Seventeen-letter-free notes would not tell this story, so residues are named in one-letter code throughout.

# Redesigning a minibinder for a bacterial phosphoesterase

The target was a bacterial phosphoesterase: MLVGVISDTHDNIFNTEKAIKVAQQKGCEILFHCGDLISPFMIPLLASFQKEVHLIVGNNQGDIALMYEHLKKYPWVKFHGEQAFLEIKGVNVAMVHYPKLAYVLAKSHEFDYVFCGHTHKFEVKEIGKALVVNPGEVLGKEGVPTMVVLDLTSKTWEKLDLL

The starting minibinder was: QHHFARFYSQDEWLEHLRWLVEQFKKMEKRGMTPEQKRQFRQVLRYYLRAFRHIPGRHRGALRLLERLLRRFR

The predicted pose of the binder on its target:
Amino acid sequence: MLVGVISDTHDNIFNTEKAIKVAQQKGCEILFHCGDLISPFMIPLLASFQKEVHLIVGNNQGDIALMYEHLKKYPWVKFHGEQAFLEIKGVNVAMVHYPKLAYVLAKSHEFDYVFCGHTHKFEVKEIGKALVVNPGEVLGKEGVPTMVVLDLTSKTWEKLDLL
Amino acid sequence: QHHFARFYSQDEWLEHLRWLVEQFKKMEKRGMTPEQKRQFRQVLRYYLRAFRHIPGRHRGALRLLERLLRRFR
């Protein structure tokens, strides 16, 4: 099962649209957004993935009430608040915005994957059995915008530049 | 009252917005779909509302935003 992992879009409509199209083109069945979406108006854009989306907050969050109004229209976009703990076809996935929390969760030995963001820096790290993935930023302000496509079964992954 | 995250200062939000506007200008030169224009206008209006509620060390930036929104009517 291929999945897309993105984070820190910070209202960059164009790079976010590119990330979604790349995830669709690669055949991703799930898109994970690890926080800092910001504007509620980005929810319809995430929904254009047209398959399951998992979203958490980061340290920069817009109007939550208006976000929920948009979420009502797109039930395949699942908002989890500050973290998510998921089981996907027997694979245990955690989502948190902050890498320090991701490392703690990885060291618990409860998860196969921990997805994070916040630093705007791409990083993939094995900690115990867990693969900790920070996809870098979709924003592209601090460097090349990136995302990750990964196979949940094999733990093979690919970093993709969104230029 | 919590339109922006608690960890960005007003100066940081202004710099972020200026950077987004420059990306928009680059895309405008390359051509934008009507949907992309509509989405960007919504985001700009959201930021403008947020900055209007913050006491105004950044009035030059607010005037810039208002001018840009008039371009995209």

All structures and binding effects described here were computed, not measured.

1. The Q39R mutant was predicted to bind more strongly. On the binder's second helix, Q39 had rested against the target's I13, and arginine kept that contact while also reaching L45. Its longer side chain probably covered more of this hydrophobic patch. The mutant became the parent sequence.

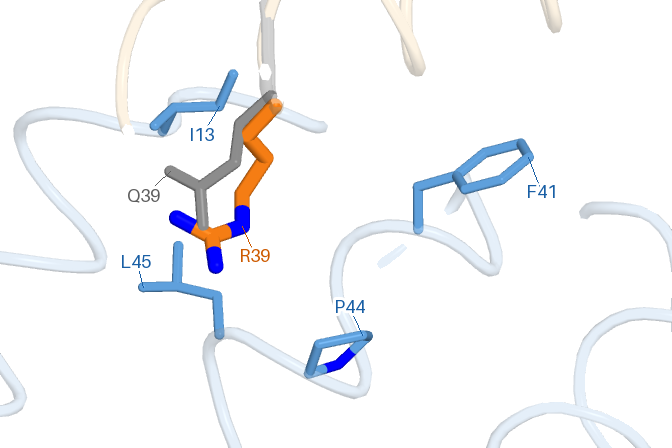
Q39R beside target I13, F41, P44 and L45, with the old side chain gray, the new one orange and the target's residues blue. These views use one predicted model apiece and draw its polar contacts as dashes; the discussion ignores those that don't recur across predictions.

2. With H3P/W19F, predicted recognition of the target continued essentially unaltered. Binder position 3, in the N-terminal loop, made no lasting contact as either residue. On the first helix, phenylalanine lay against the target's L139, G140 and K141 as tryptophan had, suggesting that the smaller ring sufficed. The parent sequence was retained.

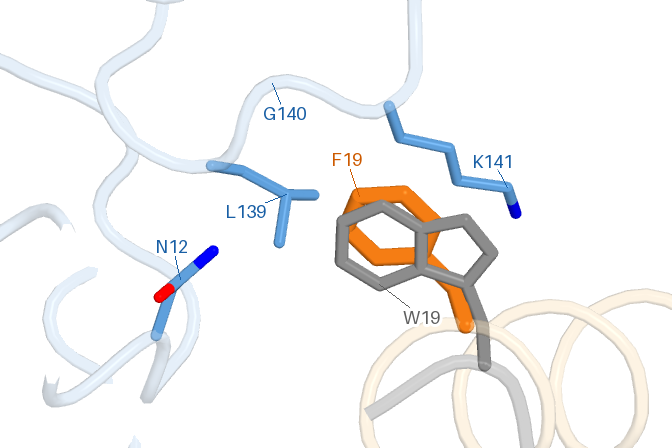
W19F with target N12, L139, G140 and K141.

3. Adding L20V/Q36E was expected to make binding far weaker. In the parent sequence, L20 touched the target's D11, while Q36 leaned on F14 and hydrogen-bonded to E17. Valine has less reach, and glutamate would face a like charge at E17. Either could have hurt, but the mutant had no reliable placement on the target to examine, and it was dropped.

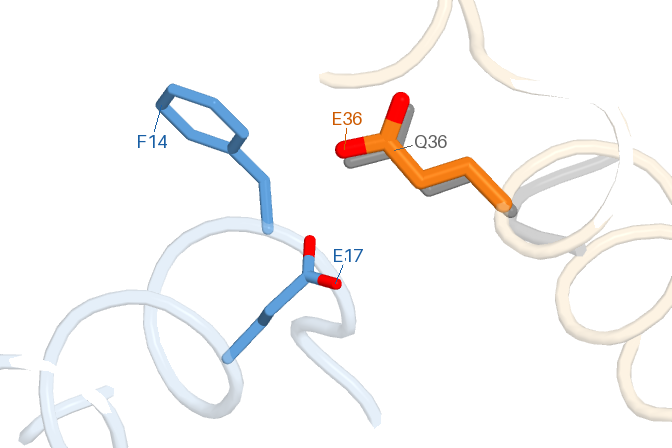
Q36E near target F14 and E17.

4. According to the model, R6K/E15N had little effect on binding. Lysine in the binder's loop only grazed the target's N59 and N60, and binder A5 gained a backbone hydrogen bond with Q61. Asparagine gave up the salt bridge from binder E15 to target K141. Either that bridge mattered little or the gains offset its loss. Neither replacement was kept.

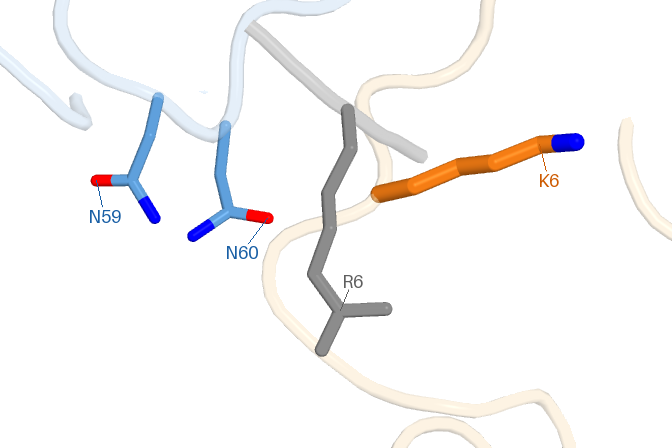
R6K near target N59 and N60.

5. With H2R/Y47R, the modelled binder held the target about as firmly. Position 2 stayed clear of the interface. On the second helix, Y47 had hydrogen-bonded to the target's D11, whereas arginine formed a salt bridge with it and touched I38. Binder H16 lost its hydrogen bond to the target's H10 backbone. D11 seemed to accept either partner, and the parent sequence stood.

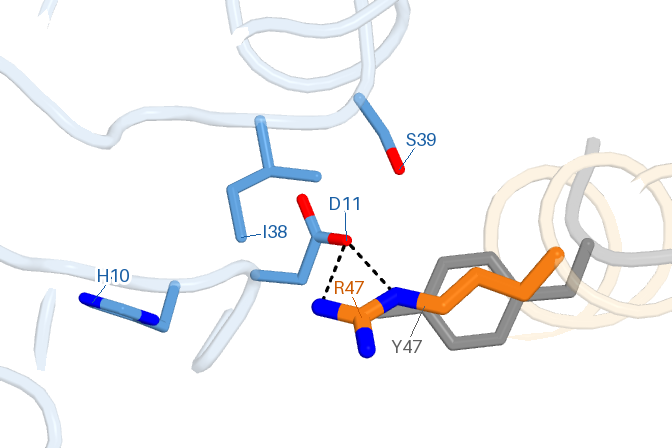
Y47R among target H10, D11, I38 and S39.

6. Next came Q36R/F40W, which greatly diminished predicted binding. Arginine turned the hydrogen bond with the target's E17 into a salt bridge, but also brought its positive charge close to K21. Tryptophan extended the contact of binder position 40 from I13 to F14. Repulsion or crowding may have outweighed these gains, though the two replacements could not be separated. Both were discarded.

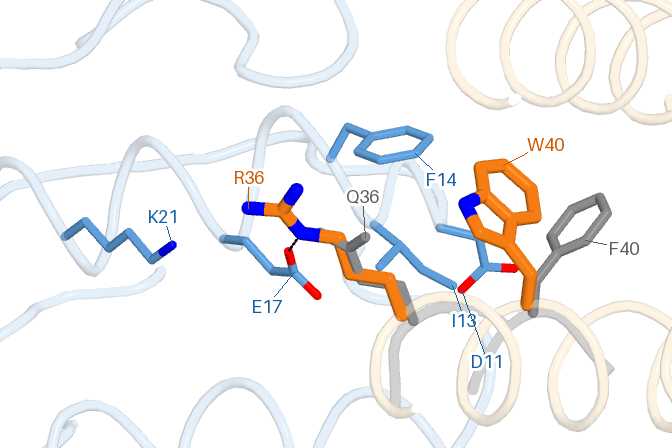
Q36R/F40W with target D11, I13, F14, E17 and K21.

7. The W19T/R39D mutant was predicted to bind far less strongly. No dependable complex emerged, and it was set aside. Threonine removed the ring that had covered the target's L139 to K141, while aspartate put a short, charged group where arginine had spanned I13 and L45. Either loss of packing could have been responsible.

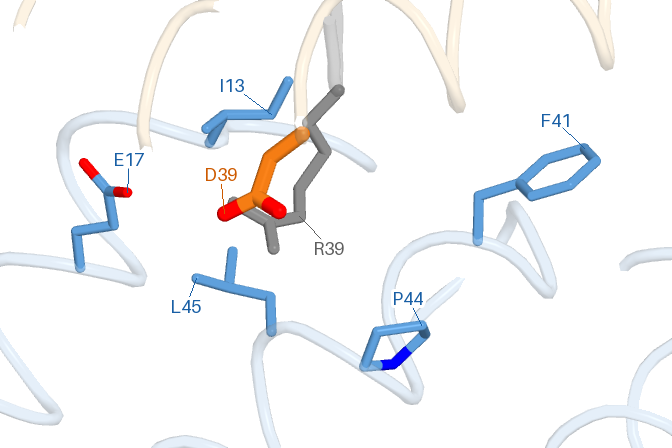
R39D near target I13, E17, F41, P44 and L45.

8. When W19F was made alone, predicted recognition stayed about the same. Phenylalanine still met the target's L139 and K141, though no longer G140, and binder E15 settled against K141. This loop apparently did not need the full tryptophan ring, but the replacement offered no advantage and was not adopted.

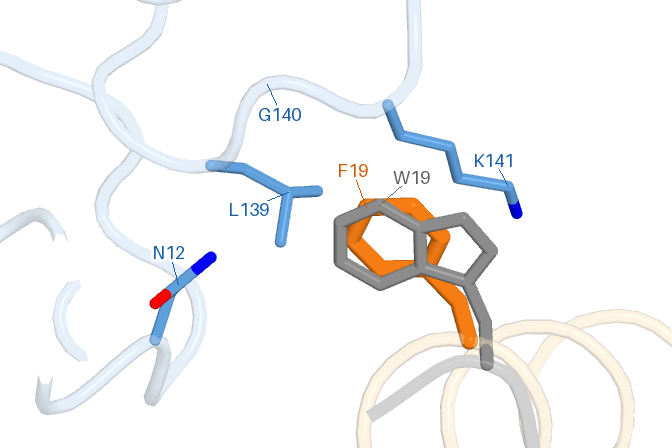
W19F against target N12, L139, G140 and K141.

9. Adding H16F was expected to make binding weaker. On the first helix, histidine had sat against the target's H10 and L139 and hydrogen-bonded to the H10 backbone. Phenylalanine preserved the packing but could not form that bond, and binder L20 and Q36 also lost packing contacts. The site seemed to need a polar ring as well as bulk, and H16 stayed.

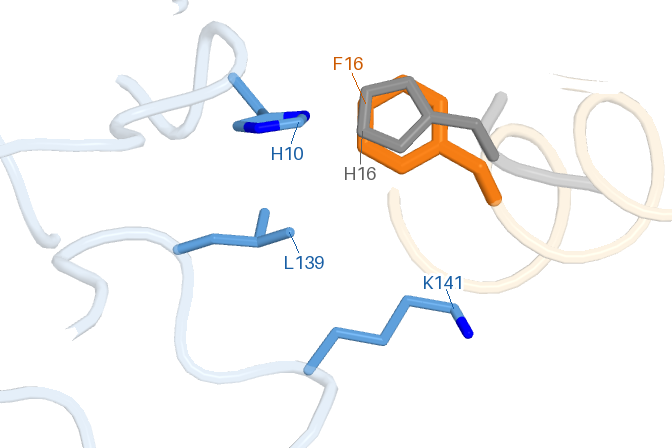
H16F beside target H10, L139 and K141.

10. In the model, W19F/V21G enhanced binding. F19 covered the target's L139, G140 and K141 as tryptophan had, and binder position 21, on the same helix, had no regular contact before or after. Since W19F alone had been neutral, the gain seemed to require V21G, by itself or in combination, although the contacts did not reveal why. This became the parent sequence.

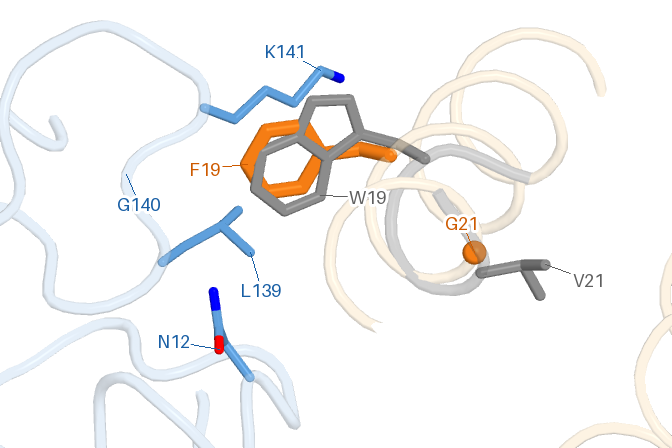
W19F/V21G, shown with target N12, L139, G140 and K141.

11. With F4Y/F7G, the binder was predicted to hold the target more firmly. Both positions lay in the N-terminal loop, where the new tyrosine just brushed the target's N59, and glycine, like F7 before it, skimmed N59 and N60. Binder Y8 gained a backbone hydrogen bond to N60, and W13 and Y47 picked up contact with I38. A more flexible loop may have seated better, but neither replacement was tested alone. Both were carried forward.

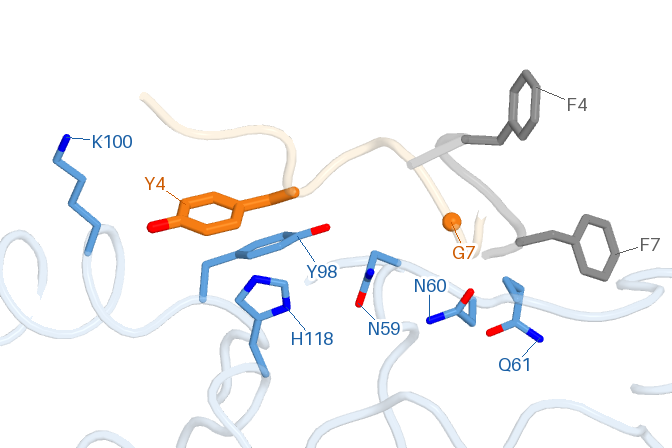
F4Y/F7G near target N59, N60, Q61, Y98, K100 and H118.

12. Y4F/F19L was examined next, and predicted binding fell sharply. Position 4 lost its faint contact with the target's N59. Leucine at 19 kept K141 but lost L139 and G140, while binder H16 traded its hydrogen bond to the H10 backbone for one to D11. Losing the flat ring at 19 seemed the likelier cause, though it was not isolated. The mutant was rejected.

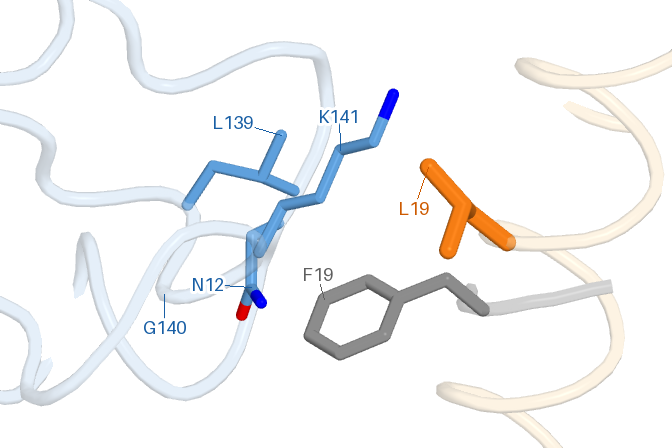
F19L with target N12, L139, G140 and K141.

13. The Q1G/Y4R mutant was predicted to bind about as strongly. Neither new loop residue engaged the target, so the light touch of Y4 on N59 disappeared, and binder Y46 lost contact with G62. The tip of the binder appeared to contribute little directly. The parent sequence was unchanged.

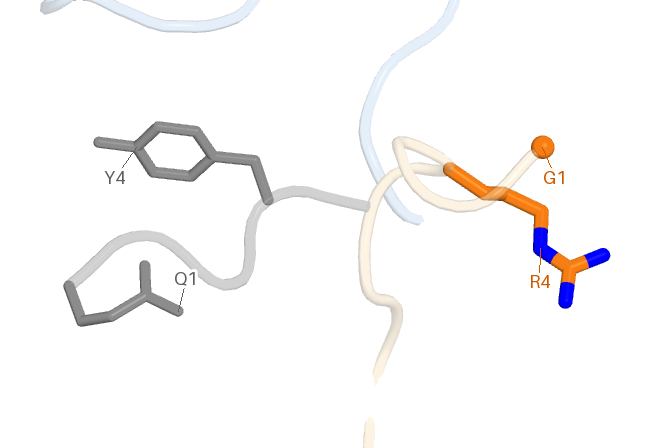
Q1G/Y4R, with the old binder laid onto the new pose and no target residue close enough to draw.

14. After F24Y, computed recognition of the target was largely unaltered. The ring, on the first helix, remained against the target's I13, and its new hydroxyl hydrogen-bonded to the backbone of D11 and I13. Binder Y46 again lost G62. The new bonds may only have repaid the cost of taking the hydroxyl out of water, and F24 was retained.

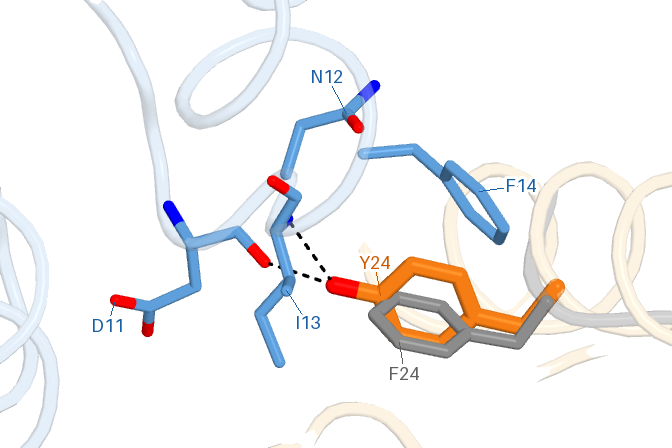
F24Y beside target D11, N12, I13 and F14.

15. Adding H16S/Q42W was expected to make binding much weaker, and the model could not place the mutant with confidence. Serine was probably too short to reproduce histidine's packing and hydrogen bond at the target's H10. Tryptophan added considerable bulk where Q42, on the second helix, had met F41. Their shares of the loss were unknown, and neither was kept.

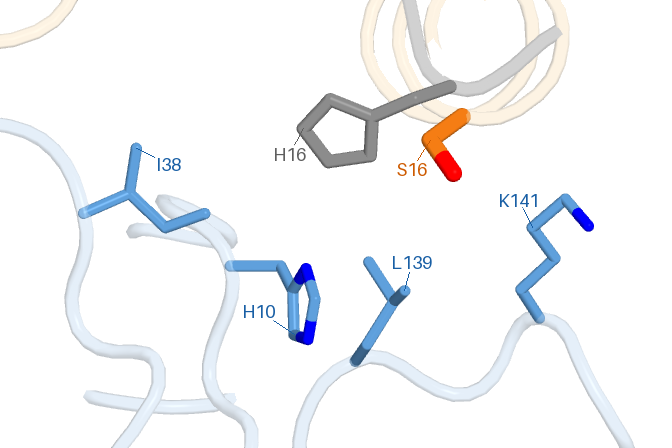
H16S near target H10, I38, L139 and K141.

16. By the model's account, F19A greatly diminished binding. Alanine lost hold of the target's L139 to K141, and the binder shifted. Its Q23 and R30 found new contacts around target N12 to F14, but Y8 lost its packing on H10 and H16 its hydrogen bond there. The ring at 19 apparently helped position the whole binder, and it stayed.

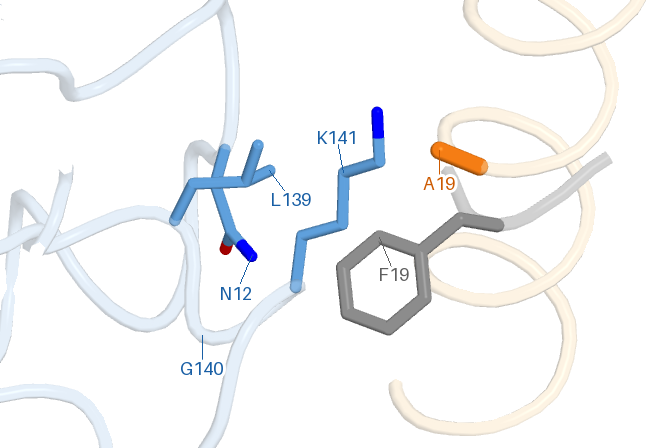
F19A with target N12, L139, G140 and K141.

17. With F24I/Y46V, the binder was predicted to hold the target far less firmly, and no credible complex formed. F24 had rested on the target's I13. Y46, on the second helix, had nestled among S39, P40, F41, G62, D63 and L66 and hydrogen-bonded to the D63 backbone. Valine could hardly fill that site, though F24I may also have contributed. The mutant was dropped.

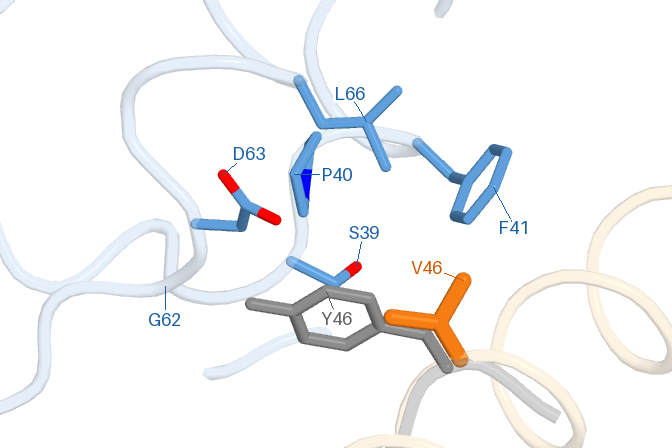
Y46V laid onto the earlier design's pose, among target S39, P40, F41, G62, D63 and L66.

The best design was the mutant from trial 11, carrying F4Y/F7G/W19F/V21G/Q39R, and it was predicted to bind far better than the start: QHHYARGYSQDEWLEHLRFLGEQFKKMEKRGMTPEQKRRFRQVLRYYLRAFRHIPGRHRGALRLLERLLRRFR

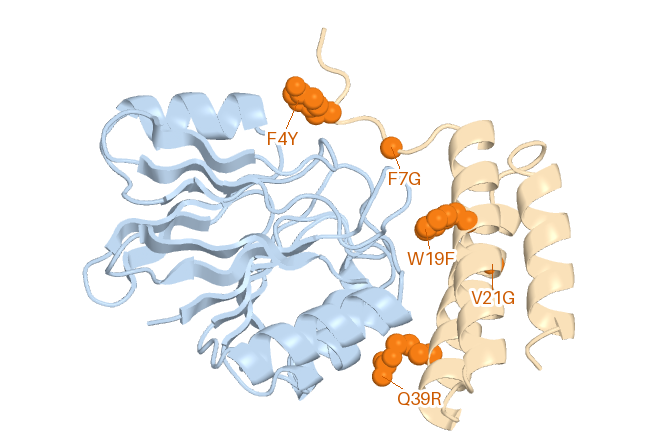
The final complex, with the target pale blue, the binder pale orange and side chains that differ from the start as orange spheres.

On the binder's first helix, the predictions favored an aromatic ring at 19, phenylalanine or tryptophan, against the target's L139 to K141, and histidine at 16 to bond with the H10 backbone. Position 24 accepted phenylalanine or tyrosine against I13. On the second helix, they favored arginine at 39 across I13 and L45, and tyrosine or arginine at 47 facing D11. Binder L20, Q36, F40, Q42 and Y46 also lined the interface and seemed best preserved, although each was changed only alongside another residue. Glycines at 7 and 21 came with predicted gains despite little or no contact, and the loop's Y8 held the target's H10 and N60.

The predictions argued against a small side chain at 19 or phenylalanine at 16. With less certainty, they also disfavored leucine at 19, shorter residues at 16, 20, 24, 39 or 46, either charge at 36, and tryptophan at 40 or 42.